Researcher: The target is a DUF2188 domain-containing protein from Cyanophyceae, possibly just one domain of it: MVKKKKSERPWSYKRAPDGWEVCLDGKSKGIVVKDGPAETPWRWKSLGKSGELHSTRNEAAAALLQAYKER

The starting binder is a nanobody: EVQLVESGGGVVQPGGSLRLSCAASGFTLGSYMMSWVRQAPGKGPEWVSSINKSGTIILYADSVKGRFTISRDNSKNTLYLQMNSLRPEDTALYYCAKEEDGKEYVDYSSQGTLVTVSS

Predicted complex (target, then binder):
Amino acid sequence: MVKKKKSERPWSYKRAPDGWEVCLDGKSKGIVVKDGPAETPWRWKSLGKSGELHSTRNEAAAALLQAYKER
Amino acid sequence: EVQLVESGGGVVQPGGSLRLSCAASGFTLGSYMMSWVRQAPGKGPEWVSSINKSGTIILYADSVKGRFTISRDNSKNTLYLQMNSLRPEDTALYYCAKEEDGKEYVDYSSQGTLVTVSS
């Protein structure tokens, strides 16, 4: 039996002037912005650092959170 | 037709290991961020892990970090979840899901594979 279900991600987005804040437990860990070329427009920024470019917002957010957990 | 089929579940004792597979058909798995989600009996769905297209960005739920390993083999169009040091609270139906960009939730509609951790 095939069932359609959904599960919320551990992070959420909050609109910011330059992009989207990436929040865990309601607290911002940084932002994702769309400032790259058309095929890889997204990158994260946090605490004066910038990440690599990604094709999707969700991948940029995941990269931010991975960097946060590795610090 | 887009289809994801999970396998590798079973009954194991606490401390045991299982390796789950998720075979994709009808789309190129390597073009998508992928996730594992589980649902324990009588409970809501819980996100477990996500992996980006190339496998270089990986996230885990705190409850499984250090015990589970997500991986992908894009040449086989397959996603994996290696589960070690299994606990009774890991008992659930496990589902894989193709992620849609921009959504704060993961949609899935496959049958899942049942993992039961019990003495």
């Amino acid at each position: 039996m095939v069932k359609k279900k959904k599960s919320e991600r551990p992070w959420s987005y909050k609109r910011a002037p330059d992009g989207w804040e990436v929040c865990l437990d309601g607290k911002s860990k940084g932002i994702v912005v769309k400032d790259g070329p058309a095929e890889t427009p997204w990158r994260w920024k946090s605490l004066g650092k910038s990440g690599e470019l990604h094709s999707t917002r969700n991948e940029a957010a995941a990269a931010l959170l991975q960097a946060y957990k590795e610090r | 037709e887009v289809q994801l089929v999970e396998s590798g579940g079973g009954v194991v004792q606490p401390g045991g290991s299982l390796r789950l597979s998720c075979a994709a058909s009808g789309f190129t798995l390597g073009s998508y961020m992928m996730s594992w989600v589980r649902q324990a009996p009588g409970k809501g769905p819980e996100w477990v892990s996500s992996i980006n297209k190339s496998g270089t960005i990986i996230l885990y739920a705190d409850s499984v970090k250090g015990r589970f390993t997500i991986s992908r083999d894009n040449s086989k169009n397959t996603l994996y979840l290696q589960m070690n040091s299994l606990r009774p609270e890991d008992t659930a139906l496990y589902y894989c899901a193709k992620e849609e960009d921009g959504k704060e939730y993961v949609d899935y509609s496959s049958q899942g594979t049942l993992v039961t951790v019990s003495s």

How does it sit?

Modeller: All structures and binding outcomes here are computed predictions, with nothing measured experimentally. Numbering is sequential along each chain and follows no antibody scheme.

The binder's long third loop lies along the target's lysine-rich N-terminal stretch, with E104, V106 and Y108 pairing backbone to backbone with target R9, S7 and K5. Binder M33, I57 and L59 cover a target helix. Salt bridges join binder K53, D62 and E99 to target E59, K69 and R9, respectively.

Researcher: Taking that as the current lead, what do E104→R and Y108→N do?

Modeller: This mutant is predicted to bind more weakly. Binder E104 originally also contacts target S12 and Y13, while Y108 rests against target K5 and K6. No reliable pose emerges for the mutant, but arginine may be unwelcome beside such a positive stretch, and asparagine offers less packing surface.

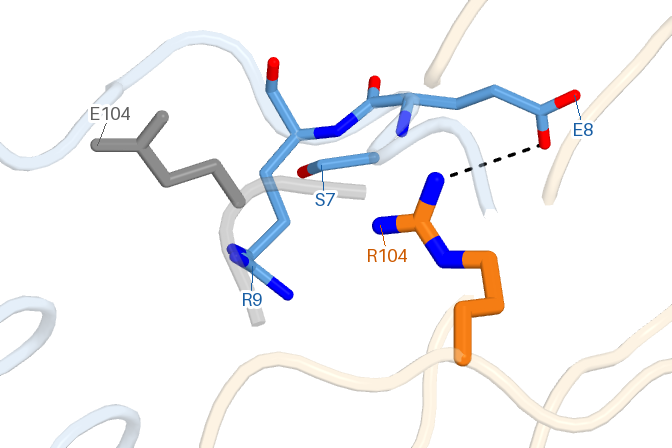
E104→R near target S7, E8 and R9, with the old binder overlaid on the new pose, the old side chain gray, the new one orange and target residues blue. Only one of the repeated predictions is pictured each time, with dashes for its possible hydrogen bonds; the discussion ignores those that don't recur across predictions.

Researcher: What about D101→F with Y108→R?

Modeller: Computed binding goes down sharply. In the current lead, D101 hydrogen-bonds to the backbone of target R57 and N58, which a phenylalanine side chain cannot do. Arginine would also bring positive charge toward the target's lysines. Both explanations are inferences, since the new pose is uncertain.

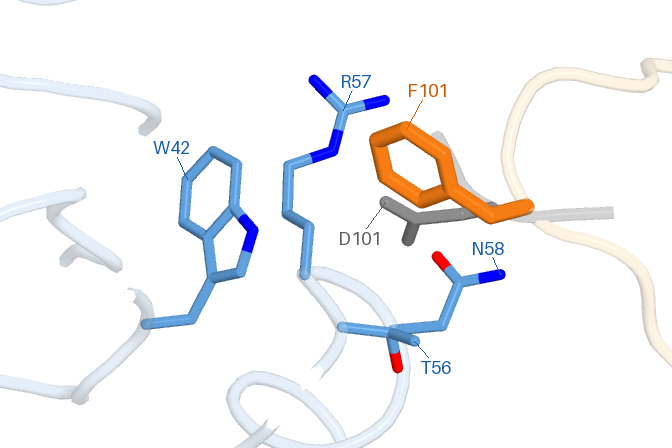
D101→F beside target W42, T56, R57 and N58.

Researcher: And T56→N with Y108→Q?

Modeller: Predicted binding is essentially unchanged, so the current lead stays. Binder T56 only grazes target Q66, whereas N56 makes a backbone hydrogen bond to it. Binder Q108 still lies against target K5 but loses the backbone pairing and the K6 contact. Elsewhere, packing on target E8 appears, while some S7 contacts and the E59 salt bridge disappear. Gains and losses may cancel.

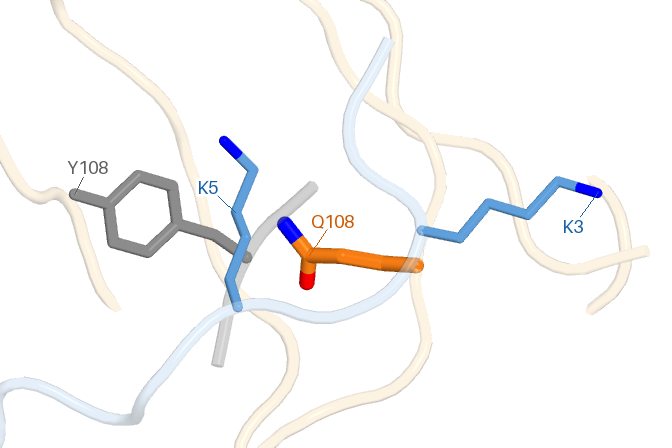
Y108→Q near target K3 and K5, with the old binder overlaid on the new pose.

Researcher: How do N52→Q and E99→T fare?

Modeller: They are predicted to weaken binding. Binder N52 touches target E59, and binder E99 pairs with target R9. Threonine cannot keep that salt bridge, and glutamine may be too long, though without a dependable pose neither cause is established.

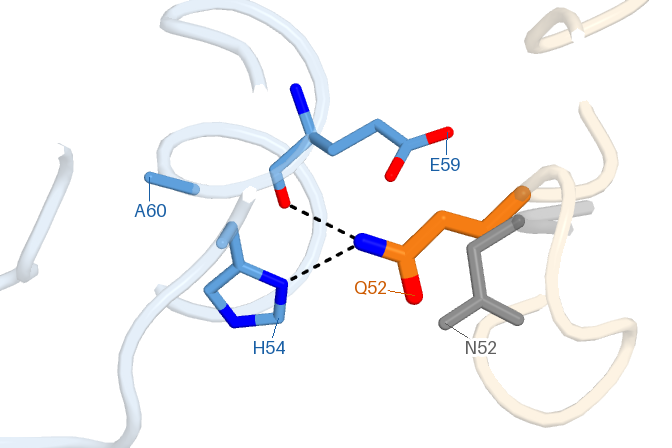
N52→Q beside target H54, E59 and A60.

Researcher: What happens with I57→F and G102→E?

Modeller: Predicted binding is reduced. Binder I57 sits against target A62, A63 and Q66, and the backbone of binder G102 bonds to target R57. The mutant's placement is unclear. A ring may fit poorly against the helix, or glutamate may disturb the loop.

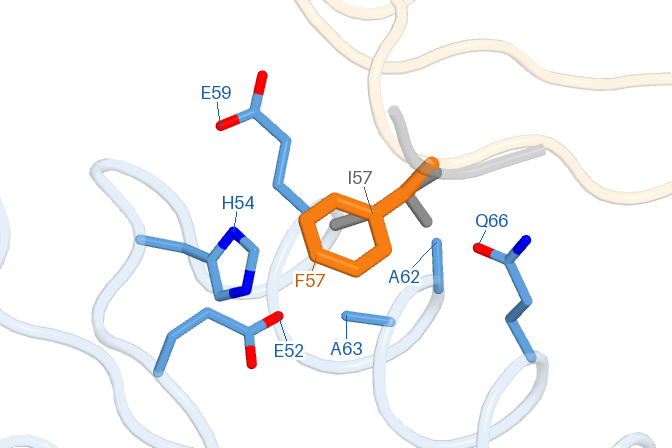
I57→F with target residues including E59, A62, A63 and Q66.

Researcher: And I58→Y with Y108→F?

Modeller: Computed binding stays about level, and neither replacement is kept. Binder Y58 preserves the backbone bond to target Q66, while F108 preserves the pairing with target K5 and the packing on K5 and K6. In this pose, the hydroxyl of binder Y108 seems dispensable.

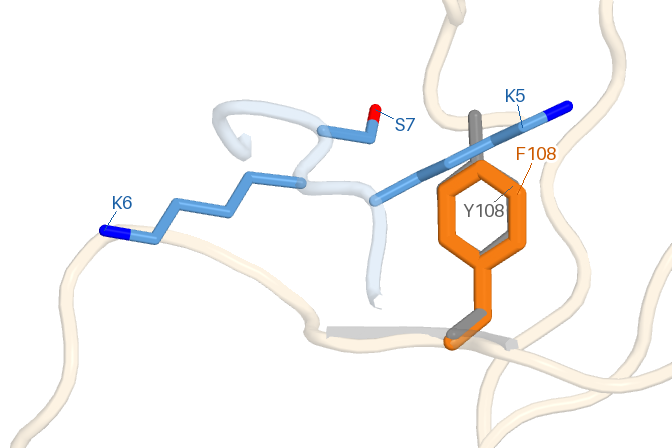
Y108→F beside target K5, K6 and S7.

Researcher: Suppose I57→F comes with L59→H?

Modeller: That mutant is predicted to bind more weakly. Binder L59 nestles among target W11, A62, L65 and Q66, next to the patch under binder I57. Polar histidine may suit this largely hydrophobic surface poorly. However, the new contacts are unresolved, and I57→F could contribute, as both mutants carrying it lose ground.

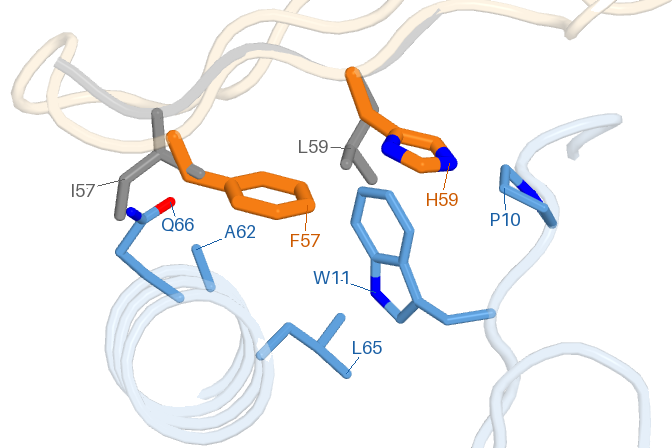
I57→F and L59→H near target P10, W11, A62, L65 and Q66, with the old binder overlaid on the new pose.

Researcher: What about K103→N and E104→Y?

Modeller: Computed binding goes down. Binder K103 bonds through its backbone to target R9 and N58, and E104 engages target R9, S12 and Y13. Backbone bonds could survive replacement in principle, so a changed loop shape or the lost glutamate bond to target Y13 may matter. There is no trustworthy pose to settle it.

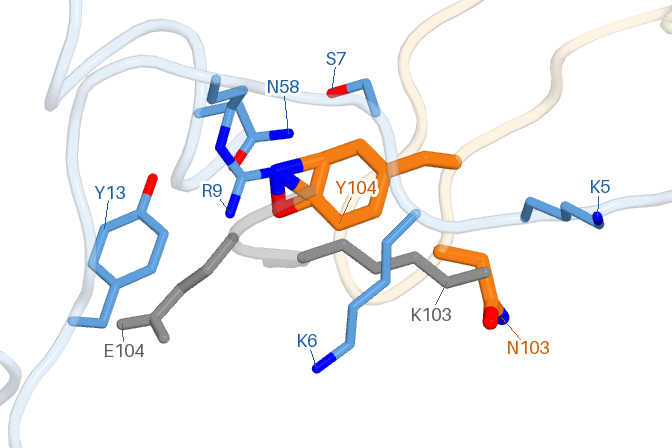
K103→N and E104→Y with target residues including R9, Y13 and N58, the old binder overlaid on the new pose.

Researcher: And K53→P with E104→D?

Modeller: This mutant is predicted to bind more tightly and becomes the current lead. Binder P53 still touches target E59 but gives up lysine's salt bridge and hydrogen bonds. Binder D104 pairs with the backbone of target S7 instead of R9, leaving S12 and Y13, so the pairing slides by two residues. Binder V2 and L4 gain contact with target V2, and binder M33 with target W11, while the framework loses contacts with target S7. The new alignment may be the benefit, but neither replacement can be credited alone.

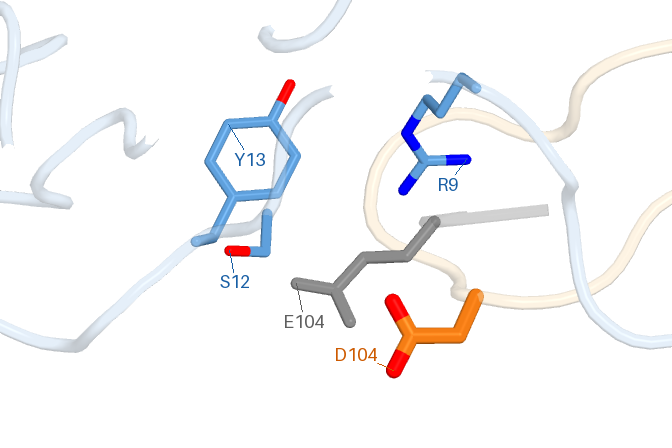
E104→D with target R9, S12 and Y13.

Researcher: From there, what do M33→F and D101→S do?

Modeller: Predicted binding is greatly reduced, with no convincing pose. Binder M33 fits against target W11, N58 and E59, where a rigid ring may crowd. Binder D101 bonds to the backbone of target R57 and N58 at the start of the helix. Negative charge generally suits such a site, and serine lacks it.

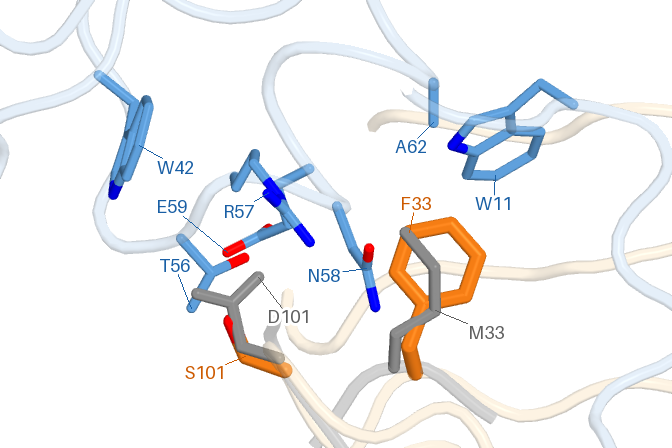
M33→F and D101→S with target residues including W11, R57, N58 and E59.

Researcher: How about G102→F with V106→D?

Modeller: Computed binding goes up, and both replacements join the current lead. Binder G102 scarcely reaches target R57, whereas F102 lies against target W20, W42 and R57. Binder D106 keeps valine's backbone pairing with target K5, adding a hydrogen bond to target S7 and a salt bridge with R9. Nearby, binder Y108 gains a bond to the backbone of target K6, and binder M33 trades target W11 for A62. Aromatic packing and charge matching both plausibly help, though their shares cannot be separated.

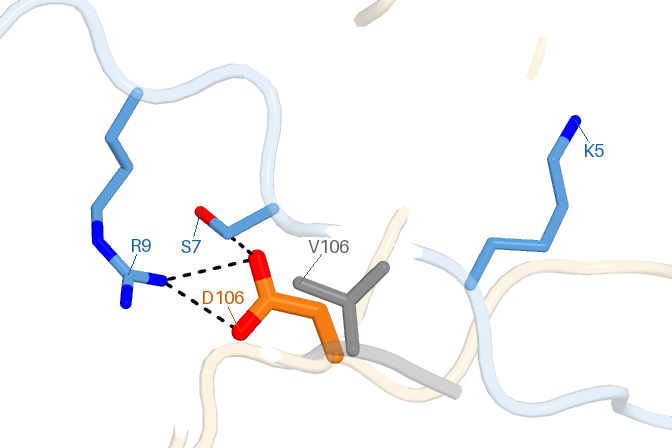
V106→D beside target K5, S7 and R9.

Researcher: What follows from L59→W and D106→T?

Modeller: They are predicted to weaken binding severely. Threonine cannot reproduce the salt bridge from binder D106 to target R9, and tryptophan may overfill leucine's place by target W11 and L65. The mutant cannot be placed reliably, so both remain possibilities.

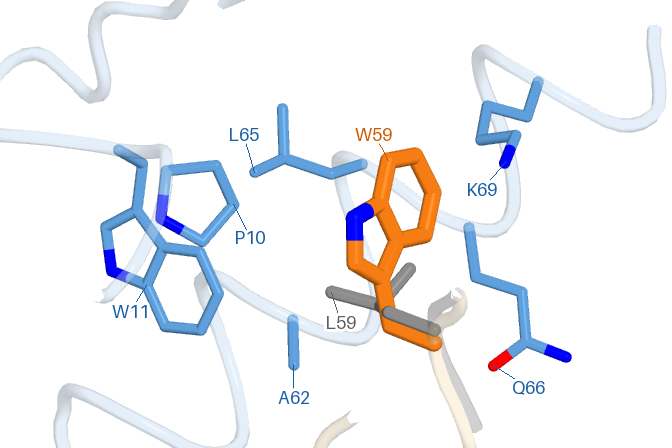
L59→W with target residues including W11, A62, L65 and Q66.

Researcher: And L59→W with F102→W?

Modeller: Computed binding again falls steeply. In the current lead, L59 covers the target helix and F102 meets target W20 and W42. Extra bulk could spoil either fit, although the new contacts are too uncertain to tell.

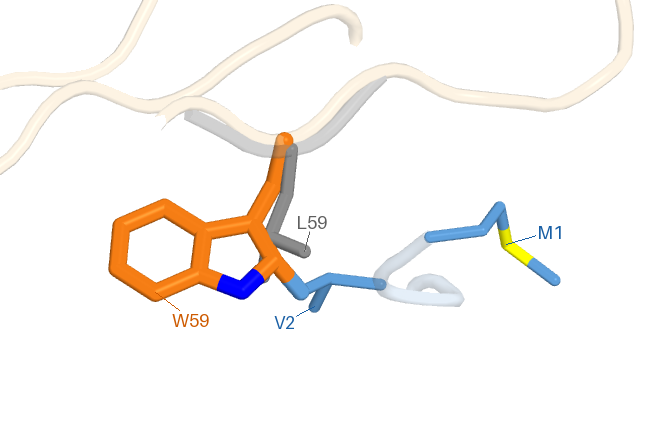
L59→W with target M1 and V2, the old binder overlaid on the new pose.

Researcher: What about I58→H and D106→E?

Modeller: The mutant is predicted to bind far more weakly and has no well-defined pose. Binder I58 only brushes target Q66, whereas D106 engages target K5, S7 and R9. Glutamate keeps the charge but is longer, suggesting that reach matters. An effect of the histidine cannot be excluded.

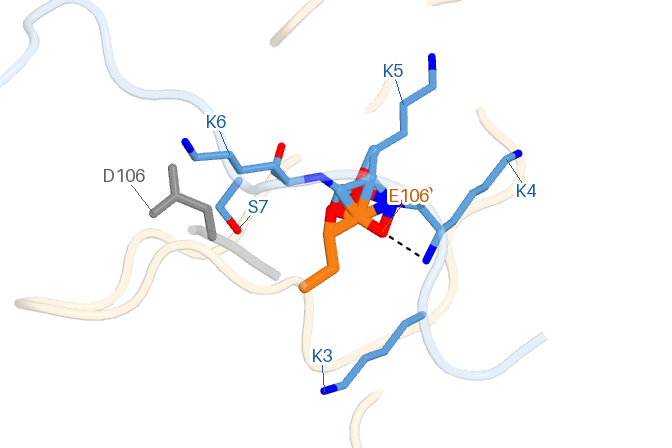
D106→E with target K3 through S7, the old binder overlaid on the new pose.

Researcher: How does L59→F do alongside F102→W?

Modeller: Predicted binding is much reduced. Leucine's fit by target W11 and L65 and phenylalanine's by target W20 and W42 are again at stake, with no credible new pose. Every mutant replacing binder L59 fares worse, which suggests a preference for leucine, but each carries a second replacement.

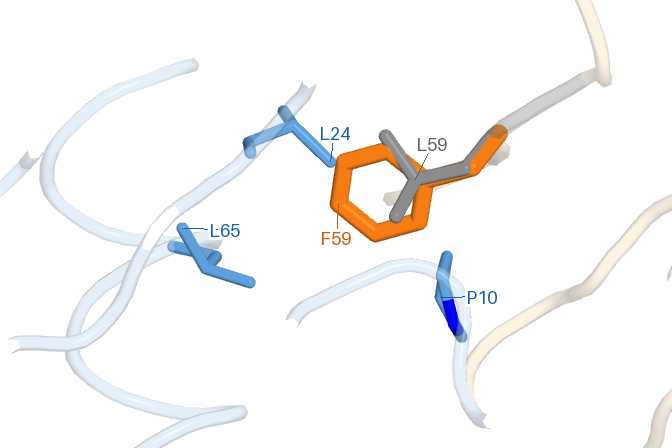
L59→F with target P10, L24 and L65, the old binder overlaid on the new pose.

Researcher: And M33→L with Y108→F?

Modeller: Computed binding drops a long way, and the pose is unreliable. Branched leucine may not match binder M33 against target N58, E59 and A62. Y108→F is tolerated in the starting alignment, but in the current lead Y108 pairs with target K3, and its side chain bonds to the backbone of target K6 and E8. The hydroxyl may therefore matter now.

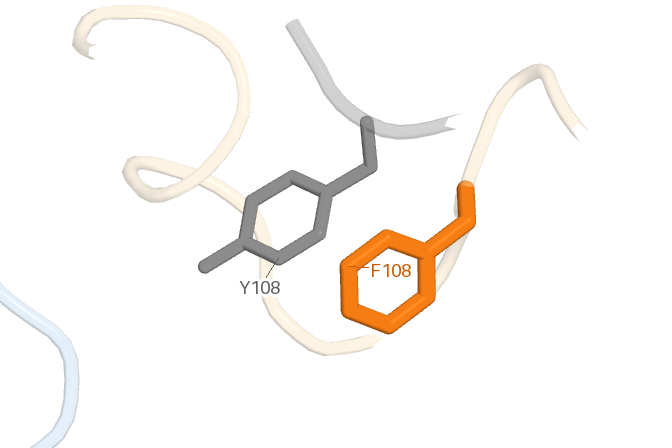
Y108→F with the old binder overlaid on the new pose and no target residue near enough to draw.

Researcher: Which design comes out best overall?

Modeller: The one carrying K53→P, G102→F, E104→D and V106→D: EVQLVESGGGVVQPGGSLRLSCAASGFTLGSYMMSWVRQAPGKGPEWVSSINPSGTIILYADSVKGRFTISRDNSKNTLYLQMNSLRPEDTALYYCAKEEDFKDYDDYSSQGTLVTVSS

It is predicted to bind far more tightly than the starting design, with moderate confidence in the modelled interface.

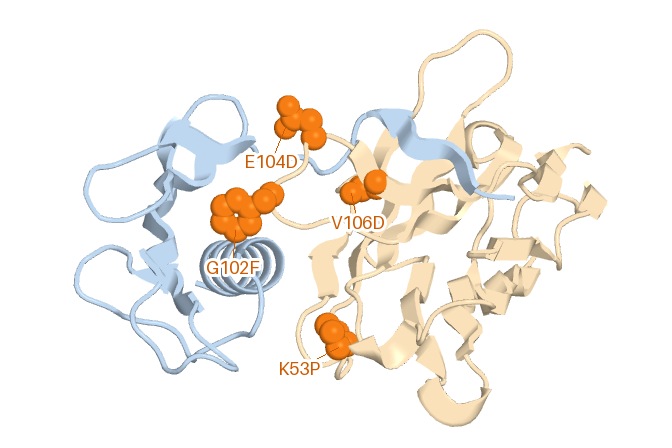
The whole final complex, with the target pale blue, the binder pale orange and side chains that differ from the start as orange spheres.

Researcher: What does this target want from a binder?

Modeller: The predictions favor a loop that pairs with the backbone of the target's basic N-terminal stretch through binder positions 104, 106 and 108. Acidic side chains suit this region, with binder E99 and D106 meeting target R9, and binder D107 meeting target K4. The favored loop also has aspartate at 104 and tyrosine at 108.

Around the target helix, they favor binder D101 at its start, F102 against target W20 and W42, and D62 opposite target K69. Medium-sized hydrophobic side chains, binder M33, I57 and L59, cover the helix face.

They argue against rings at those helix-facing positions, tryptophan at 102, arginine at 104 or 108, removing the acid at 99, 101 or 106, and lengthening it at 106. Because the replacements come in pairs, each single-position preference remains an inference.